The target was asparagine synthetase B from Bacteroidota, or possibly one domain of it. Its site lay almost entirely in loops, which presented a mixture of charged, polar and hydrophobic side chains.

Target sequence: MKAMIKSATMVLAAMTISVNAFAQETKKPASPAATATGKIKDANITIAYASPSVKDRKIWGDLVAYDKVWRAGANEATTFETDKDVTVQGKKLPAGKYSFFLVPKESGTWTAVFNKESKQWGAYKYEESKDALRVDVKTKALQTKQETLVYKIDSNGFTMDWDKISVPVEIK

The starting binder was an antibody Fv: VH: QITLKESGPTLVKPTQTLTLTCTFSGFSLSFAVATASWIRQPPGKALEWLALIDDYDDEKNNPSLKSRLTVTKDTSKNQVVLTMTNMDPVDTATYYCAREGLKLVFDYWGQGTLVTVSS VL: DIQMTQSPSSLSTSVGDRVTITCRASQGIDKGLAWYQQKPGKAPKLLIYEASKLQSGVASRFSGSGSGTDFTFTISSLQPEDVATYFCQQVFEFPFTFGQGTKLEIK

Co-folded model of the target and the binder:
């Protein structure tokens, strides 16, 4: 068992990257909990998620189906929290805490979904009627496979990287 | 057609470890979107959810039994395995495996296997 | 843990009668409720999910309603093959929990 030393959180200016020590259950989880924090203009952003691994599996179109809502992580739904109103991909999102989902598409233009039900028990529970925002996001190919799912926040928004795909979400 | 079948011992002694295997047919555990759960029913009593293992190999256990339960998946054999330590007569029950889909409901169940814990 | 309380514990009625079973959650569970039928010596069978949605292949005489804490399961016209024990289950948060069951018999 590697003890992951609690890393110093590097806090912002134009770009903020945060690394945290995992909160452990009594057993080692396959998809450890993680948090990304950062600041975009005056908005403080927190993304809480669980980080699955590829494990030599086929991800897109297999483990994660195309054209279906995906929690963009593992275990509990990924949450996105902002303390100020922000503009996401050109559309307004009020301050608050949301569940964050993605809809992968073979075309490479995915849908990012911000849902008002910020706490969802059960890994697959989703109700479209509670969506606050749906926006299109263009994916990018990664040169190097990202084995563990990771969110990063910078001054232009955030990215989710996993396997060979990066999903940048613009936030102003 | 999806079917599930439990296999394992029907009689164990107190303090022994129970190992039960759930074998899936008509569905591959290599594919996403399905979670396997173990549920038990003591004679004449309510069903009790024990644990699950999902398509990401993440396990979640009933907190009242967490330290006693381990669930593993063997995709090459299309099997899910429950291990439960330190068995006691109060653990006598019919043990079911079940699949839950994206709606977190158990849409396919095995036939169940009665496990009796006695000296 | 969320406790699920069913009422009544048992019910004896006639073929063709309307059957009503209730389930109460100890806290709000939105529509995260399922209903199961279990015949003696058999595994439970899913009838209703999301409180009111009929599972594929289930007869239309079965229905469910409710949200929050109070839920109702109905058989519109009891058939002989409906003799069974019926359970509710919350699927809102871990650990998933079940009602104690309602045993349905024909007079």
């Amino acid at each position: 068992m590697k003890a992951m030393i609690k890393s110093a959180t590097m806090v912002l200016a134009a770009m903020t990257i945060s690394v945290n020590a995992f909160a452990q259950e009594t057993k080692k989880p396959a998809s450890p909990a993680a948090t990304a924090t950062g600041k975009i203009k005056d908005a403080n952003i927190t993304i809480a998620y669980a980080s699955p691994s590829v494990k030599d599996r086929k991800i897109w179109g297999d483990l994660v189906a195309y054209d279906k809502v995906w929690r963009a992580g593992a275990n509990e739904a990924t949450t996105f929290e902002t303390d100020k109103d922000v503009t996401v991909q050109g559309k307004k999102l009020p301050a608050g805490k949301y569940s964050f989902f993605l809809v992968p598409k073979e075309s490479g233009t995915w849908t990012a979904v911000f849902n008002k039900e910020s706490k969802q028990w059960g890994a697959y529970k989703y109700e479209e009627s509670k969506d606050a925002l749906r926006v299109d996001v263009k994916t990018k190919a990664l040169q190097t496979k990202q084995e563990t799912l990771v969110y990063k926040i910078d001054s232009n928004g955030f990215t989710m990287d996993w396997d060979k795909i990066s999903v940048p979400v613009e936030i102003k | 057609q999806i079917t599930l079948k439990e296999s394992g011992p029907t009689l164990v002694k107190p303090t022994q470890t129970l190992t039960l295997t759930c074998t899936f047919s008509g569905f591959s555990l290599s594919f996403a979107v399905a979670t396997a759960s173990w549920i038990r029913q003591p004679p004449g009593k309510a069903l009790e959810w024990l644990a699950l293992i999902d398509d990401y190999d993440d396990e979640k256990n009933n907190p009242s039994l967490k330290s006693r339960l381990t669930v593993t998946k063997d995709t090459s054999k299309n099997q899910v395995v429950l291990t439960m330590t330190n068995m006691d007569p109060v653990d006598t029950a019919t043990y079911y495996c079940a699949r839950e889909g994206l709606k977190l409901v158990f849409d396919y169940w095995g036939q169940g296997t009665l496990v009796t814990v006695s000296s | 843990d969320i406790q699920m309380t069913q009422s009544p514990s048992s019910l004896s009625t006639s073929v063709g009668d309307r059957v009503t079973i209730t389930c109460r959650a100890s806290q709000g569970i939105d529509k995260g409720l399922a209903w199961y039928q279990q015949k003696p010596g058999k595994a439970p069978k899913l009838l209703i999910y999301e409180a009111s949605k009929l599972q594929s292949g289930v007869a239309s005489r079965f229905s469910g309603s409710g949200s929050g804490t109070d839920f109702t399961f109905t058989i519109s016209s009891l058939q002989p093959e409906d003799v069974a024990t019926y359970f509710c289950q919350q699927v809102f948060e871990f650990p998933f929990t079940f009602g104690q069951g309602t045993k349905l018999e024909i007079k």

All structures and effects described here came from computational prediction and assessment of the interface, not from measurement. Numbering runs sequentially along each chain. Binder residues are marked VH or VL, and unmarked residues belong to the target. Each trial made one substitution in the parent, the best design up to that point.

## Trial 1: VH D58L

VH D58L, in CDR-H2, was predicted to impair binding. It exchanged a carboxylate for a hydrophobic side chain of similar size. Neither parent nor variant could be placed reliably on the target, so the comparison was uncertain and no contact could explain it. The aspartate stayed.

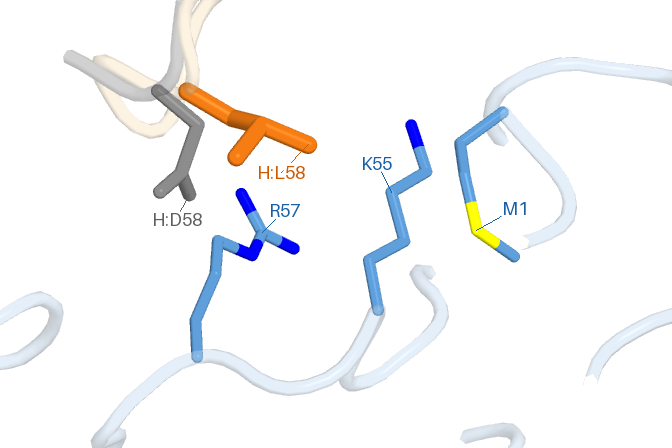
VH D58L is shown near M1, K55 and R57, with the old binder laid onto the new pose, the old side chain gray, the new one orange and target residues blue. In every panel, a dashed line is a polar contact in that particular model; the text follows the consensus of the predictions, so the two can differ.

## Trial 2: VL G32S

Predicted affinity was lower with VL G32S, in CDR-L1. Serine adds a hydroxyl and restricts the backbone more than glycine does, but with both binding modes uncertain, the result was tentative and its cause unknown. The parent was kept.

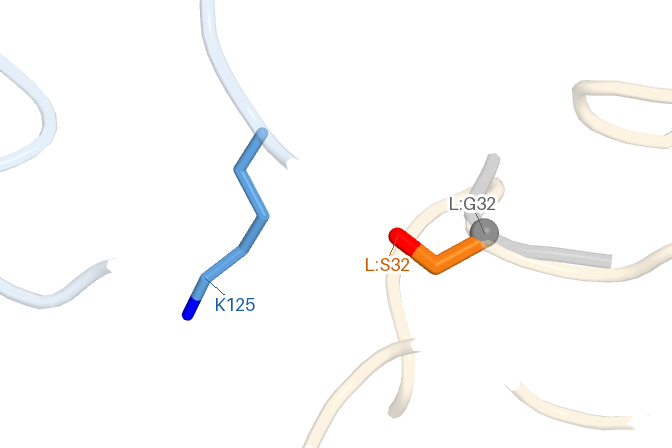
VL G32S is shown with target K125.

## Trial 3: VL F92E

VL F92E was expected to reduce affinity. It replaced an aromatic ring in CDR-L3 with a negative charge. Again neither complex was dependable enough to interpret, and the starting design remained the parent.

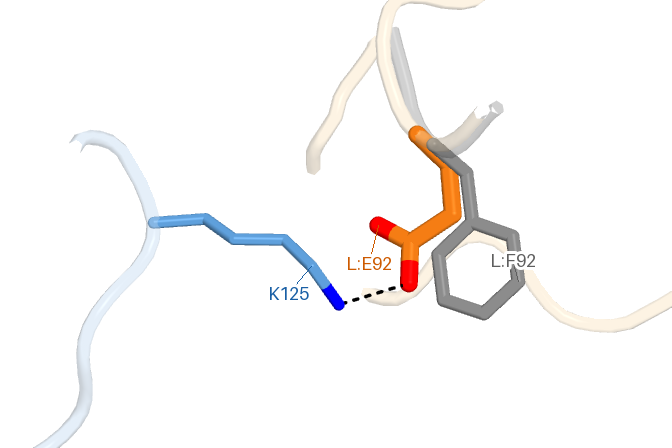
VL F92E appears beside target K125.

## Trial 4: VH D55E

VH D55E, in CDR-H2, was predicted to improve binding. Whereas the parent had no reliable placement, the variant adopted a defined one. Its glutamate formed a salt bridge with R71, lay against L63 and made a backbone hydrogen bond to R57. Since the charge was unchanged, the extra methylene probably supplied the reach needed to pair with R71. This variant became the parent.

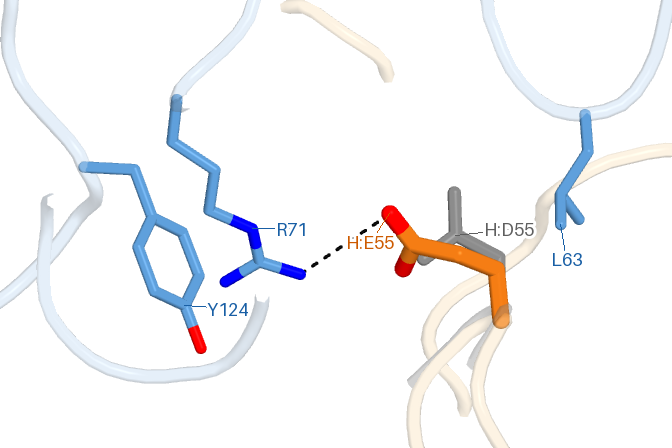
VH D55E is shown among target L63, R71 and Y124.

## Trial 5: VH E100L

With VH E100L, in CDR-H3, predicted affinity was higher. The glutamate had only grazed Y124, while leucine rested against both W121 and Y124. Nearby, VH T35 gained a hydrogen bond to Y124, and VH K103 gained a main-chain hydrogen bond with Y124 and a salt bridge with E127.

VL F94 lost its contact with Y124, and VL D30 lost both a salt bridge with K130 and a like-charge approach to E127. A nonpolar side chain probably suited the aromatic patch better than a carboxylate, which is costly to remove from water. The substitution was carried forward.

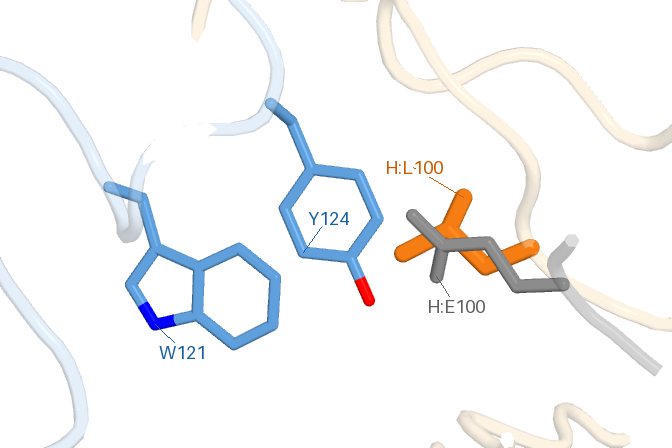
VH E100L is drawn with target W121 and Y124.

## Trial 6: VH K60L

VH K60L, in CDR-H2, left predicted affinity essentially unchanged. Leucine preserved the lysine's contact with W121 and added one with F22, but gave up the salt bridge to E76. The nonpolar gain may have offset the electrostatic loss. Lysine was retained.

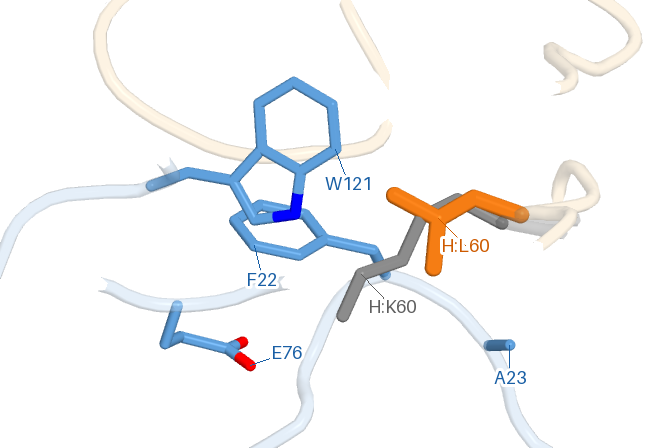
VH K60L is shown with target F22, A23, E76 and W121.

## Trial 7: VH D58T

VH D58T was predicted to impair binding severely. In the parent, this CDR-H2 aspartate hydrogen-bonded to the backbone of A30 and S31 and to the S31 side chain, while fitting against both residues and N75. With threonine, the complex could no longer be modelled reliably. A neutral, β-branched side chain presumably could not reproduce that network, and the variant was set aside.

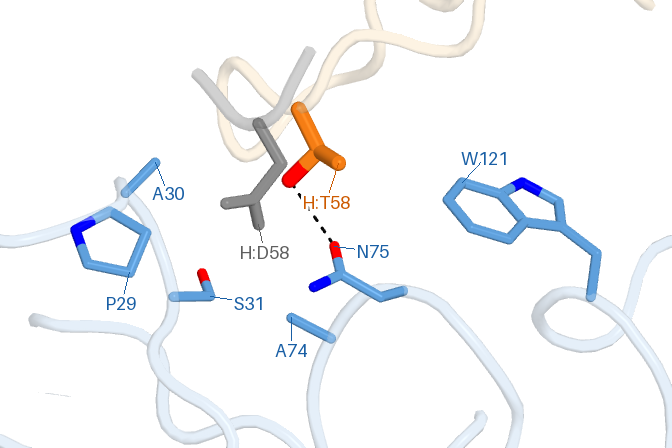
VH D58T appears among target P29, A30, S31, A74, N75 and W121.

## Trial 8: VH F31Y

Predicted affinity was about the same after VH F31Y, in CDR-H1. Tyrosine made fuller contact with D62, which phenylalanine had only brushed, but the salt bridge between VH K103 and E127 disappeared. These changes may have cancelled, or each may have mattered little. The parent stood.

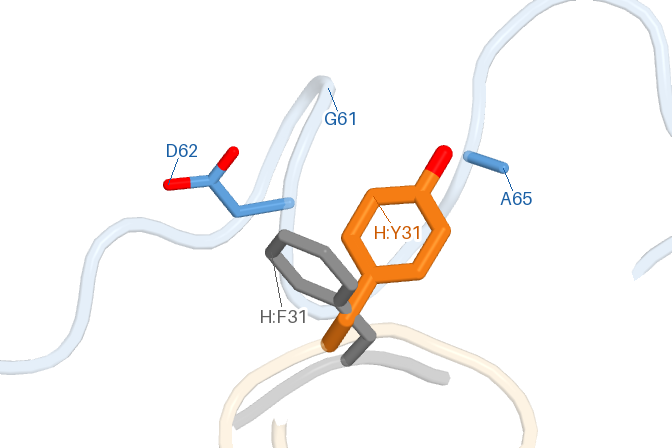
VH F31Y is shown near target G61, D62 and A65.

## Trial 9: VH L104W

VH L104W, in CDR-H3, was expected to have little effect on affinity. Like leucine, tryptophan contacted W121, Y124 and K125. The backbone hydrogen bond to K125 passed from VL V91 to VL F92, and VH L100 lost contact with W121. The larger ring seemed to redistribute interactions without adding to them, and leucine stayed.

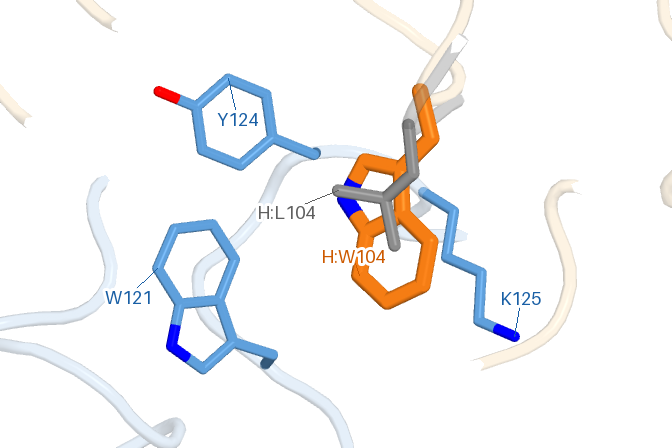
VH L104W is drawn with target W121, Y124 and K125.

## Trial 10: VH D58N

VH D58N was expected to reduce affinity. Asparagine kept the hydrogen bonds to S31 and added one to N75, but lost the bond to the A30 backbone and the close fit against A30 and S31.

An amide resembles a carboxylate in shape, yet lacks its charge and replaces an acceptor with a donor. Together with the leucine and threonine results, this suggested that the target loop favored the carboxylate itself. Aspartate was retained.

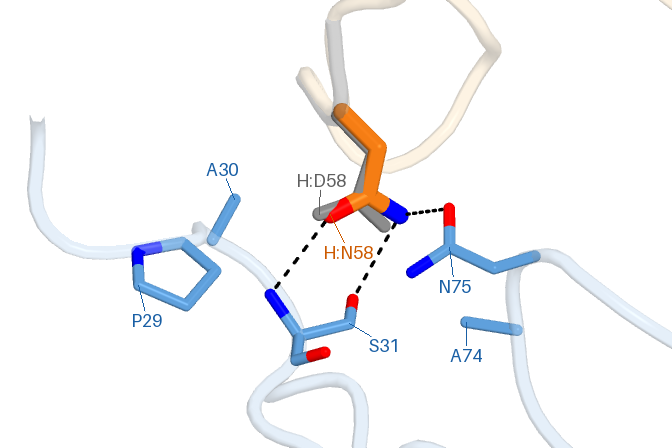
VH D58N is shown with target P29, A30, S31, A74 and N75.

## Trial 11: VL V91T

Predicted affinity was higher with VL V91T, in CDR-L3. Valine and threonine both hydrogen-bonded to K125 through their backbone, so the contacts did not explain the gain. The substitution, which exchanged a methyl for a hydroxyl while preserving the branched shape, was carried forward.

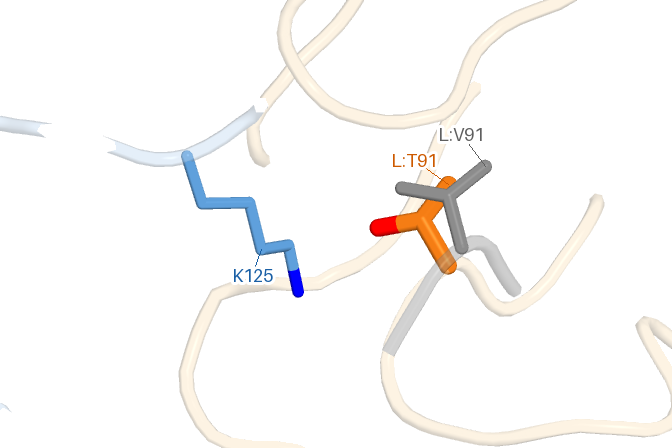
VL V91T appears beside target K125.

## Trial 12: VH L104R

Predicted affinity was far lower with VH L104R. Of the leucine's partners W121, Y124 and K125, arginine kept only W121. VH D54 gained contact with W121, but the backbone hydrogen bonds from VH A32 to D62 and from VL T91 to K125 were lost. Because bulky tryptophan had been tolerated here, charge was a likelier cause than size. The parent was kept.

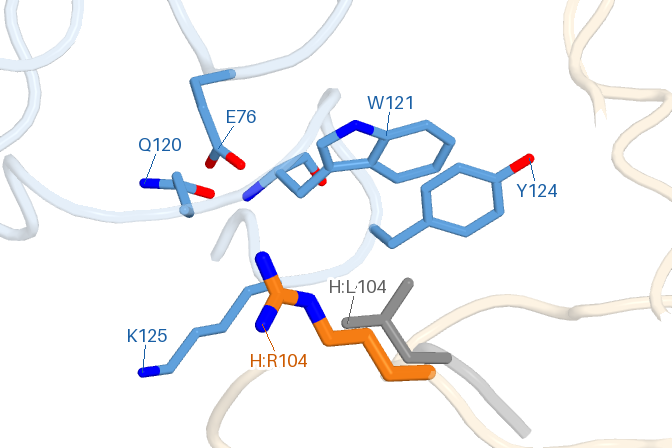
VH L104R is shown among target E76, Q120, W121, Y124 and K125.

## Trial 13: VH V33M

VH V33M, in CDR-H1, was expected to enhance affinity. Both side chains touched Y124, but with methionine present, VH A32 also met V64 and VH L102 met Y124. The longer, more flexible side chain may have let the neighboring loops settle closer to the target. This variant became the parent.

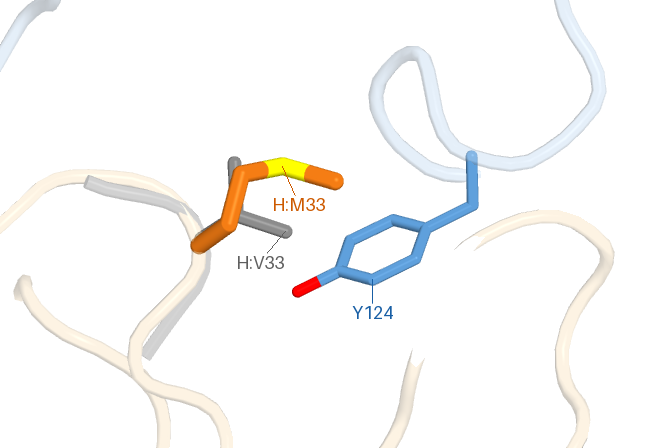
VH V33M is drawn with target Y124.

## Trial 14: VH L102M

VH L102M, in CDR-H3, made no appreciable difference to predicted binding. Methionine lay against Y124 as leucine had, suggesting that either nonpolar side chain could serve. Leucine remained.

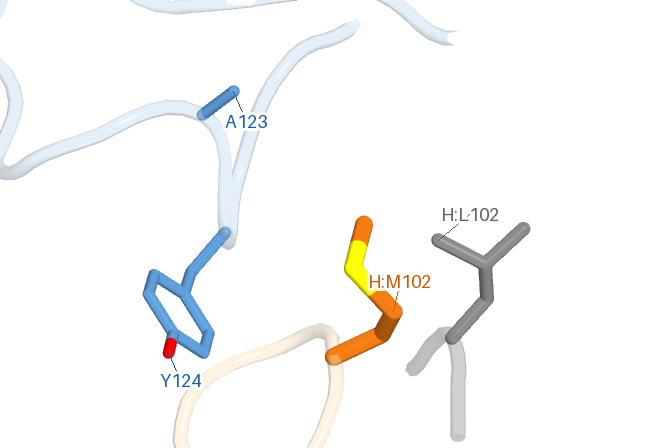
VH L102M is shown near target A123 and Y124.

## Trial 15: VH F31K

Predicted affinity held roughly steady with VH F31K. Phenylalanine rested against D62 in this parent, whereas lysine only skimmed D62 and L63 and formed no salt bridge. As tyrosine had also been tolerated, this side chain probably contributed little. The substitution was not adopted.

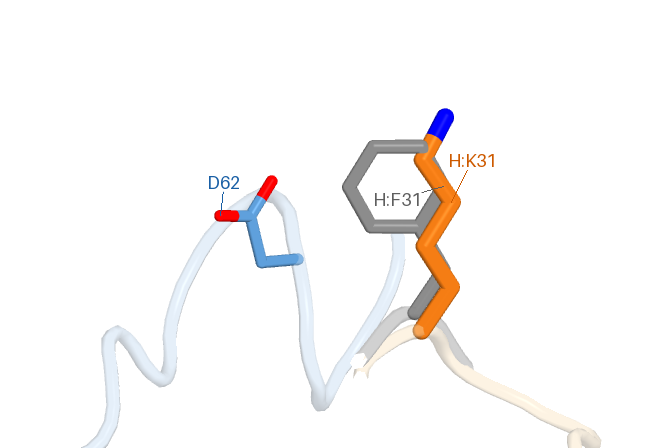
VH F31K appears beside target D62.

## Trial 16: VH E59D

VH E59D, in CDR-H2, was predicted to leave binding much as it was. Both acids formed a salt bridge with K27, whose flexible side chain may have absorbed the difference in length. Glutamate was kept.

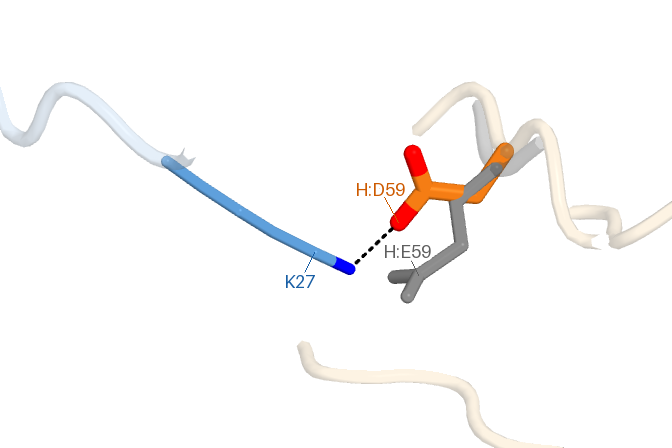
VH E59D is shown with target K27.

## The resulting design

The best design combined VH V33M, VH D55E, VH E100L and VL V91T. Its predicted affinity was far higher than that of the start, and its interface was modelled with confidence.

Final sequence: VH: QITLKESGPTLVKPTQTLTLTCTFSGFSLSFAMATASWIRQPPGKALEWLALIDEYDDEKNNPSLKSRLTVTKDTSKNQVVLTMTNMDPVDTATYYCARLGLKLVFDYWGQGTLVTVSS VL: DIQMTQSPSSLSTSVGDRVTITCRASQGIDKGLAWYQQKPGKAPKLLIYEASKLQSGVASRFSGSGSGTDFTFTISSLQPEDVATYFCQQTFEFPFTFGQGTKLEIK

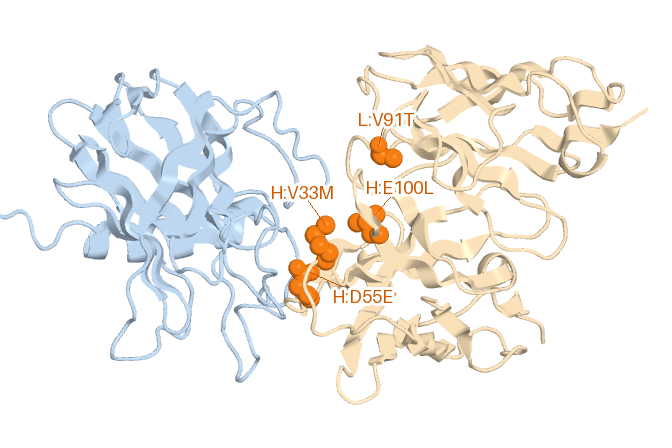
The final complex is shown with the target pale blue, the binder pale orange and the side chains that differ from the start as orange spheres.

## What the target favored

The predictions favored a binder that matched two different surfaces. On the largely polar one, CDR-H2 supplied acids: VH D54 and VH E55 paired with R71, VH D57 with K55, and VH E59 with K27, while VH Y56 fitted among P52, L63, R71 and A74. Glutamate was preferred to aspartate at VH 55, and aspartate was the best residue tried at VH 58, against A30 and S31. Either acid served at VH 59.

On the aromatic surface formed by W121 and Y124, the predictions favored nonpolar side chains: methionine at VH 33, leucine at VH 100, leucine or methionine at VH 102, and leucine or tryptophan at VH 104. Hydrogen bonds from VH T35, VH K103 and VL T91 accompanied this packing, and threonine was preferred to valine at VL 91. VH 31 and VH 60 tolerated the alternatives tried. The changes to avoid, by these predictions, were replacing VH D58, shortening VH E55, and placing a charge against the aromatic patch at VH 100 or VH 104.